# A helical minibinder against indole-3-glycerol-phosphate synthase

The binder covers a patch of indole-3-glycerol-phosphate synthase, from an unclassified Sulfurospirillum, where a helix ends and a short loop leads into a strand. The surface offers acidic side chains, an exposed leucine and accessible backbone groups.

Target sequence: MIILGHKFFEHEKLYTVSSFEQIKNTPTNSTLLLNFQETDILNFIKDLKENSISFALEVQSIKELIFANSFGAKFILIEEFLAIDAQKIANEYLFDSKILVKINSEEEIEKFALLGIDGVVFNEAIC

Starting binder, 63 residues: SDERIVARIERMLARLARIPPGSPAYAEILAMIERAIEMFAAGEPEEDVERLILPTQRALRRQ

The two are predicted to dock like this:
Amino acid sequence: MIILGHKFFEHEKLYTVSSFEQIKNTPTNSTLLLNFQETDILNFIKDLKENSISFALEVQSIKELIFANSFGAKFILIEEFLAIDAQKIANEYLFDSKILVKINSEEEIEKFALLGIDGVVFNEAIC
Amino acid sequence: SDERIVARIERMLARLARIPPGSPAYAEILAMIERAIEMFAAGEPEEDVERLILPTQRALRRQ
């Protein structure tokens, strides 16, 4: 199970950007965090891929999840209400992208581990 | 259905081809896929074949 942003585990951080200008303010070789619903997101993703920049995508639907995997997102961040369906689809189609559920408390780690979710992310990992 | 199971096996084999053939992971996952194929060919109930497919898909995604 992947756990991002917990004080006892990995310190990988996801750097929120909405434009090319903001990339210069992120650490070299960091994973960027994009929102799928952002304006002009497809051109932005195309440029990230051309430059071999790792990115995560926050999505709000199963349709967006499927596209995020096809675009080559390293992580796909979701709200809890999508977790069961998102994980089923990721397993069925053998996604390279890992599914991360946004959580607010340590107690939720066991819940999603028992559901077989790829991982979880605390707000502390989101910069 | 049989078409769904065949499609799943085909996807698992395509994904396996990305794993180095000499690795322990390749040998373990190939054995799981071969067992799923054997159960399917023997006419085992679909739910029993599927019970093996899910762990195999999870193992592939860990690679």

The binder's first helix lays R8, R11, R15 and R18 along target residues E92 to D96. Its third helix brings Q57, L60 and R61 to the region around the target's N91 and L94. The structures and binding effects described here may be plausible, but all are computed and none is measured. Each candidate is made from the parent sequence, the best design so far, and compared with it.

## R11K

This swap in the first helix ranks far worse. In the parent sequence, R11 forms a salt bridge with the target's E92, hydrogen-bonds to its backbone and rests against Y93. The lysine candidate cannot be placed reliably. Since the charge is preserved, arginine's flat, hydrogen-bonding guanidinium group is probably what matters.

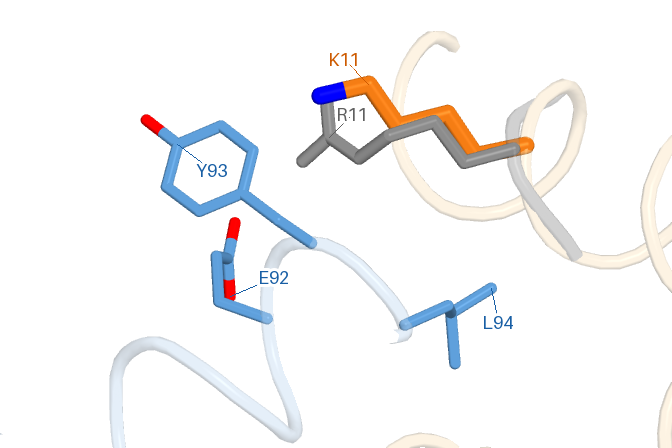
R11K beside target E92, Y93 and L94, with the old side chain gray, the new one orange and target residues blue. In every panel, a dashed line is a polar contact in that particular model; only those that persist from model to model count as bonds in the text.

## R15K

One helical turn along, the same swap leaves the ranking about level. Lysine keeps arginine's contact with the target's L94 and its salt bridge with D96, and adds a hydrogen bond to the L94 backbone. Either long, basic side chain seems to serve, and R15 stays.

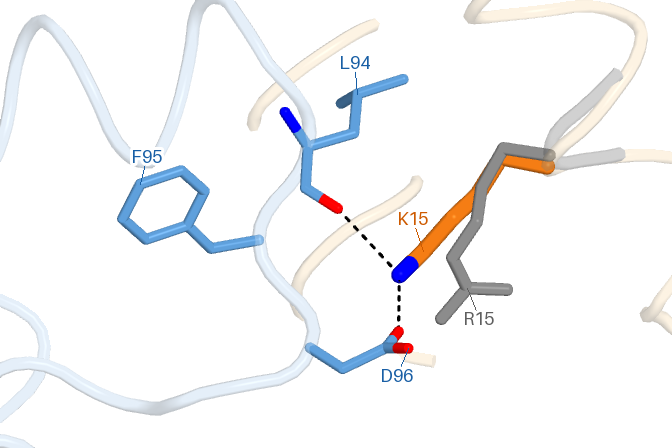
R15K with target L94, F95 and D96.

## L54V

Shortening this third-helix side chain makes no appreciable difference to the ranking. Neither leucine nor valine holds a consistent contact with the target here, which may explain the tolerance. The parent sequence keeps L54.

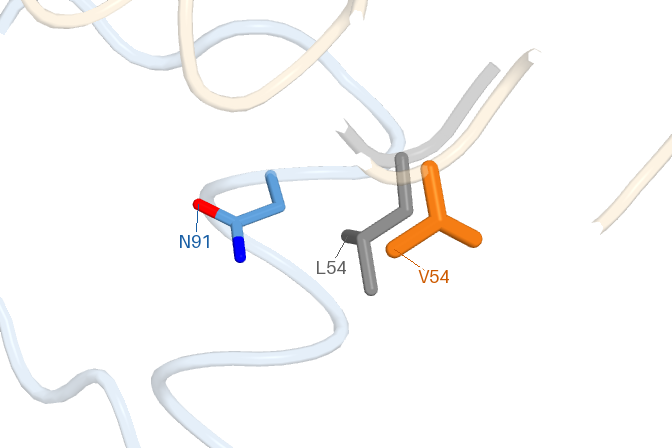
L54V near target N91.

## R61Y

Tyrosine near the end of the third helix is predicted to bind much more weakly. R61 hydrogen-bonds to the target's N91 and to the backbone of A90, F95 and S97, and pairs with D118 despite the positive K98 nearby. The candidate has no dependable binding mode, presumably because a neutral ring cannot reproduce that network.

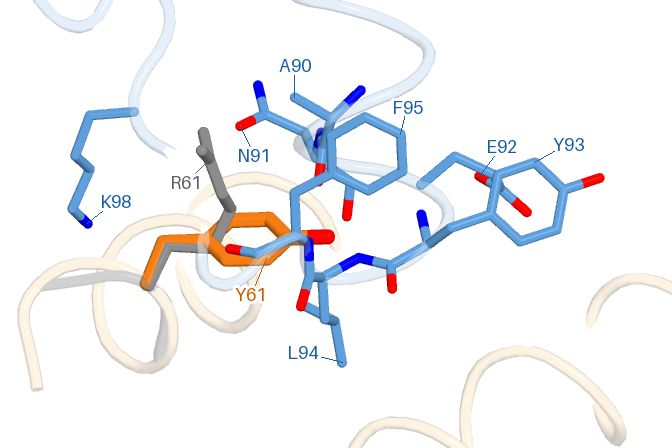
R61Y laid onto the parent's pose, with target A90, N91, E92, Y93, L94, F95 and K98.

## R11Q and R15F

Together, these first-helix swaps rank far worse. They remove the charges that pair with the target's E92 and D96, and the binder's placement becomes uncertain. Given the R11K result, losing R11 could be explanation enough, but the effect of phenylalanine is not isolated.

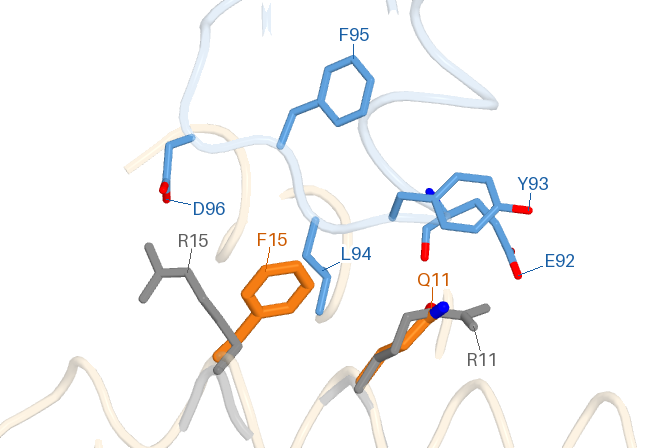
R11Q and R15F superimposed on the parent's pose, beside target E92, Y93, L94, F95 and D96.

## R4H and R11Y

Much weaker binding is predicted for this first-helix pair. In the parent sequence, R4 only grazes the target's E92, whereas R11 holds both its side chain and its backbone. No convincing complex emerges for the candidate. The R11 swap is the likelier cause, though histidine may contribute.

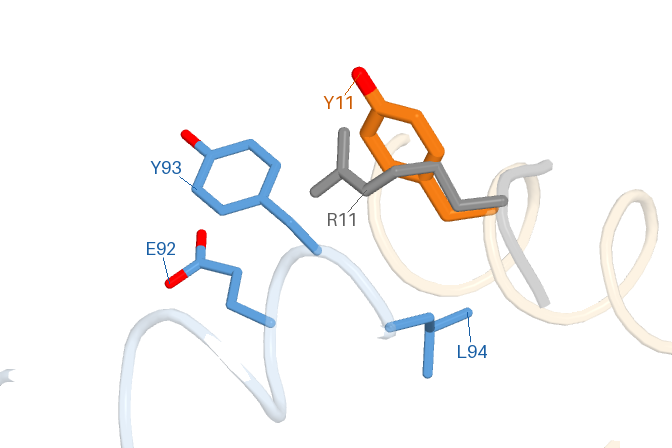
R11Y with target E92, Y93 and L94.

## M12N

Asparagine at this first-helix position ranks far worse. M12 makes only glancing contact with the target's L94, so the contacts do not explain why the candidate lacks a reliable placement. Perhaps a short polar residue, less comfortable in a helix, disturbs the binder's own packing.

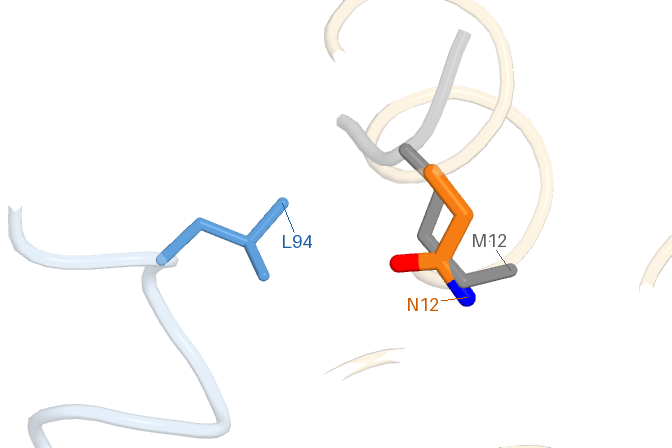
M12N beside target L94.

## R8Q

With glutamine at this first-helix site, the candidate ranks better. The salt bridge from R8 to the target's E92 becomes a hydrogen bond, with the side chain still lying against the glutamate, and the binder's R4 gains a salt bridge to E92. Thinning out a crowded row of positive charges may let R4 move in. Q8 is carried forward in the new parent sequence.

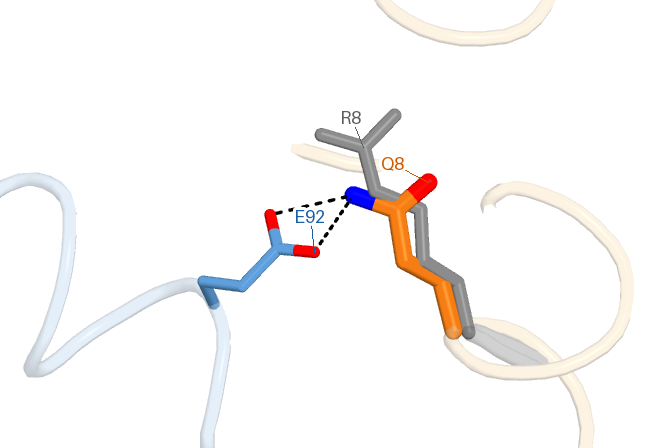
R8Q beside target E92.

## L13R and R15K

These first-helix swaps rank about the same as the parent sequence. Position 13 has no lasting target contact with either residue. K15 retains the contact with the target's L94 and the salt bridge to D96, but lacks the hydrogen bond that R15 now makes to the L94 backbone. Meanwhile the binder's M12 settles against L94. These small changes may offset each other, and neither swap is kept from this candidate.

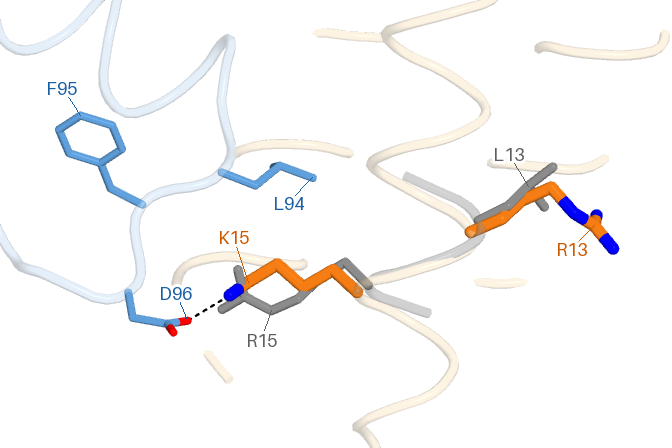
R15K and L13R, with target L94, F95 and D96.

## L52Q

Predicted binding is essentially unchanged by this third-helix swap. Neither the hydrophobic leucine nor the polar glutamine engages the target consistently, so the interface probably notices little. The parent sequence stays as it is.

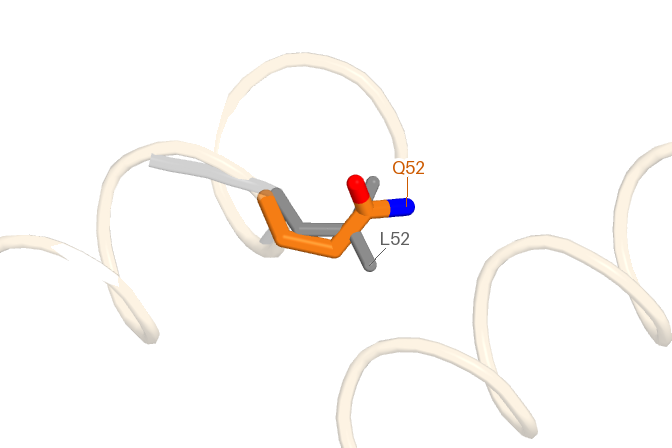
L52Q, with no target residue close enough to draw.

## R11L

Leucine in the first helix at position 11 ranks far worse. It lies against the target's Y93 and L94, but the salt bridge and backbone hydrogen bond to E92 are gone. Hydrophobic contact alone appears to be a poor substitute for arginine, just as charge alone does with lysine.

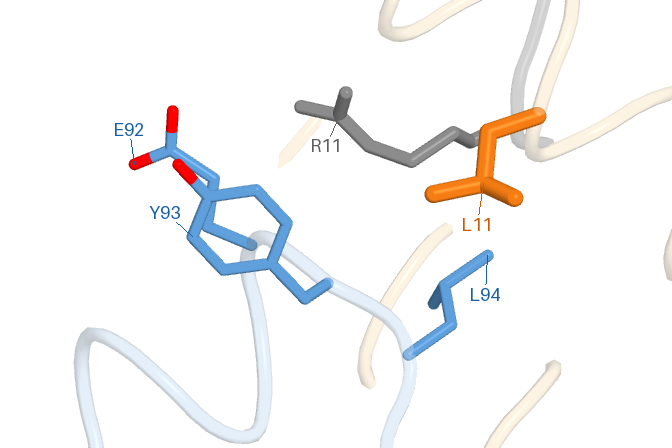
R11L with target E92, Y93 and L94.

## R61F

This third-helix candidate is predicted to bind far more weakly. Phenylalanine's ring can neither donate hydrogen bonds to the target's backbone nor pair with D118, and the complex has no trustworthy arrangement. As with tyrosine, aromatic bulk seems unable to replace those polar interactions.

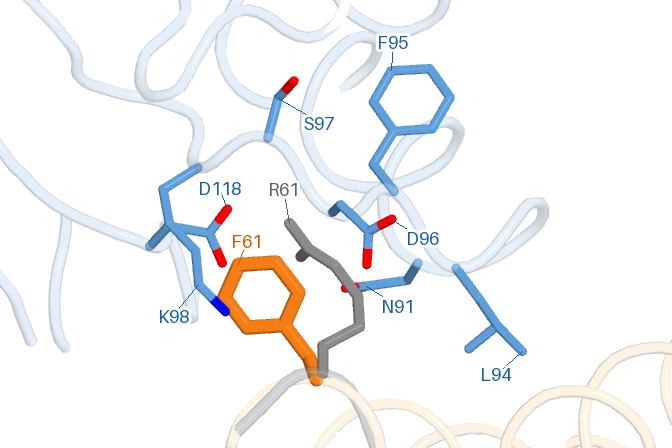
R61F laid onto the parent's pose, with target N91, L94, F95, D96, S97, K98 and D118.

## R61E

Reversing the charge at the same position also ranks far worse. Glutamate could in principle attract the target's K98, but in arginine's place it would face D118 and backbone carbonyl oxygens. With no reliable placement for the candidate, that repulsion remains an inference, though every replacement tried here points to a need for a positive hydrogen-bond donor.

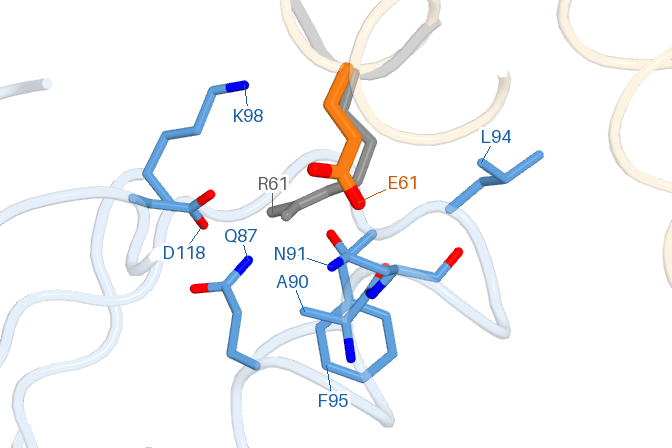
R61E superimposed on the parent's pose, with target Q87, A90, N91, L94, F95, K98 and D118.

## R4W and R18G

Swaps at opposite ends of the first helix give much weaker predicted binding. They remove the salt bridges from R4 to the target's E92 and from R18 to its D96, and the binding mode is left unresolved. Glycine may also loosen the helix. Either swap, or both, could be responsible.

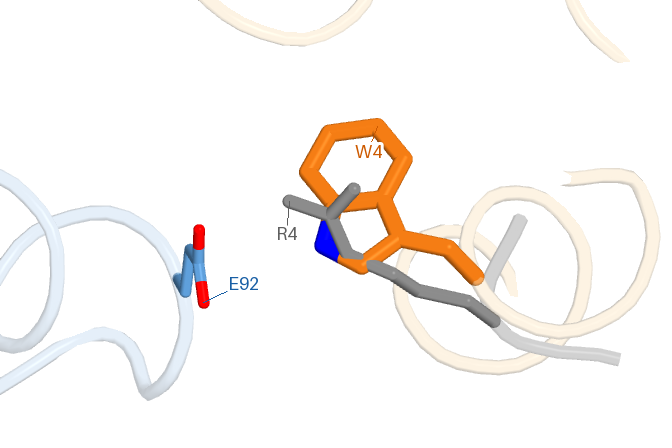
R4W beside target E92.

## L13R and L52Q

Combining these swaps in the first and third helices ranks better, and both enter the parent sequence. Neither position holds a target contact before or after, so the interface offers no explanation. Each swap has already appeared in a candidate that ranks level, so neither can take the credit alone. Replacing both leucines with polar residues may act through the binder's own structure.

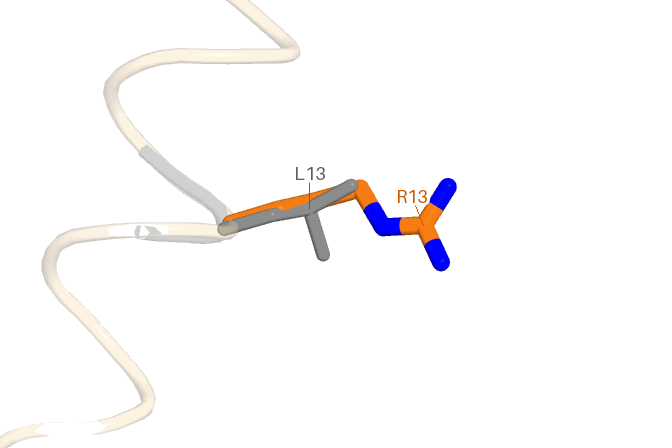
L13R, with no target residue near enough to show.

## E50Q

Neutralizing this third-helix glutamate gives a candidate predicted to bind more tightly, and the swap is kept. Position 50 makes no persistent target contact in either form. Elsewhere, Q8 recovers its hydrogen bond to the target's E92, absent in the immediate parent, while R15 loses its bond to the L94 backbone. Removing a negative charge may suit this acidic patch at a distance.

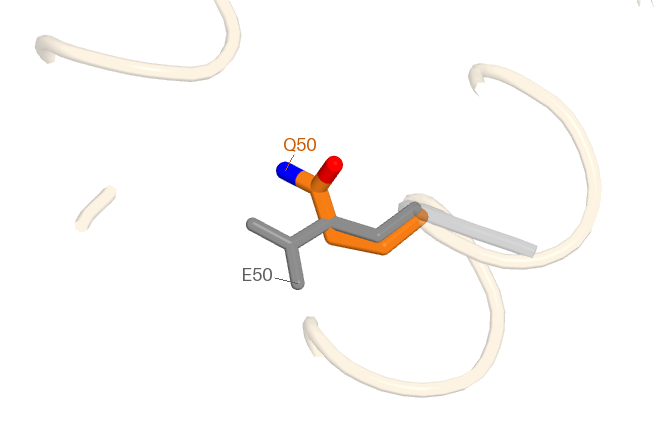
E50Q, with no target residue within drawing range.

## The final design

The best design carries R8Q, L13R, E50Q and L52Q. It ranks far better than the start, and its interface is predicted with confidence.

Final sequence: SDERIVAQIERMRARLARIPPGSPAYAEILAMIERAIEMFAAGEPEEDVQRQILPTQRALRRQ

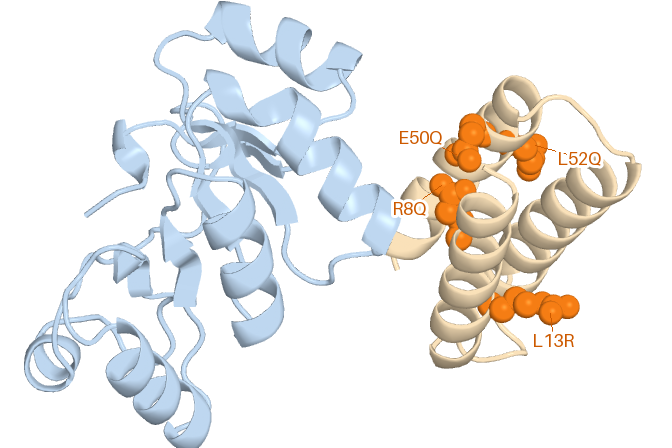
The whole final complex, with the target pale blue, the binder pale orange and side chains that differ from the start as orange spheres.

## What this target wants from a binder

The predictions favor arginine at binder positions 11 and 61. R11 holds the target's E92 by side chain and backbone while resting on Y93, and R61 links the backbone of A90, F95 and S97 with N91 and D118. Lysine or leucine at 11, and an aromatic or acidic residue at 61, all rank far worse.

Around these anchors, the favored arrangement puts a neutral Q8 and a positive R4 at the target's E92, and R18 at its D96. Position 15 accepts arginine or lysine, and in the final model it simply lies against the target's L94. The binder's Q57 and L60 also cover that leucine, while L54 and Q57 meet the target's N91.

The predictions argue against asparagine in place of M12, and against making R4W and R18G together. Away from the interface, they favor a neutral Q50 and the polar pair R13 and Q52, for reasons that direct contacts do not reveal.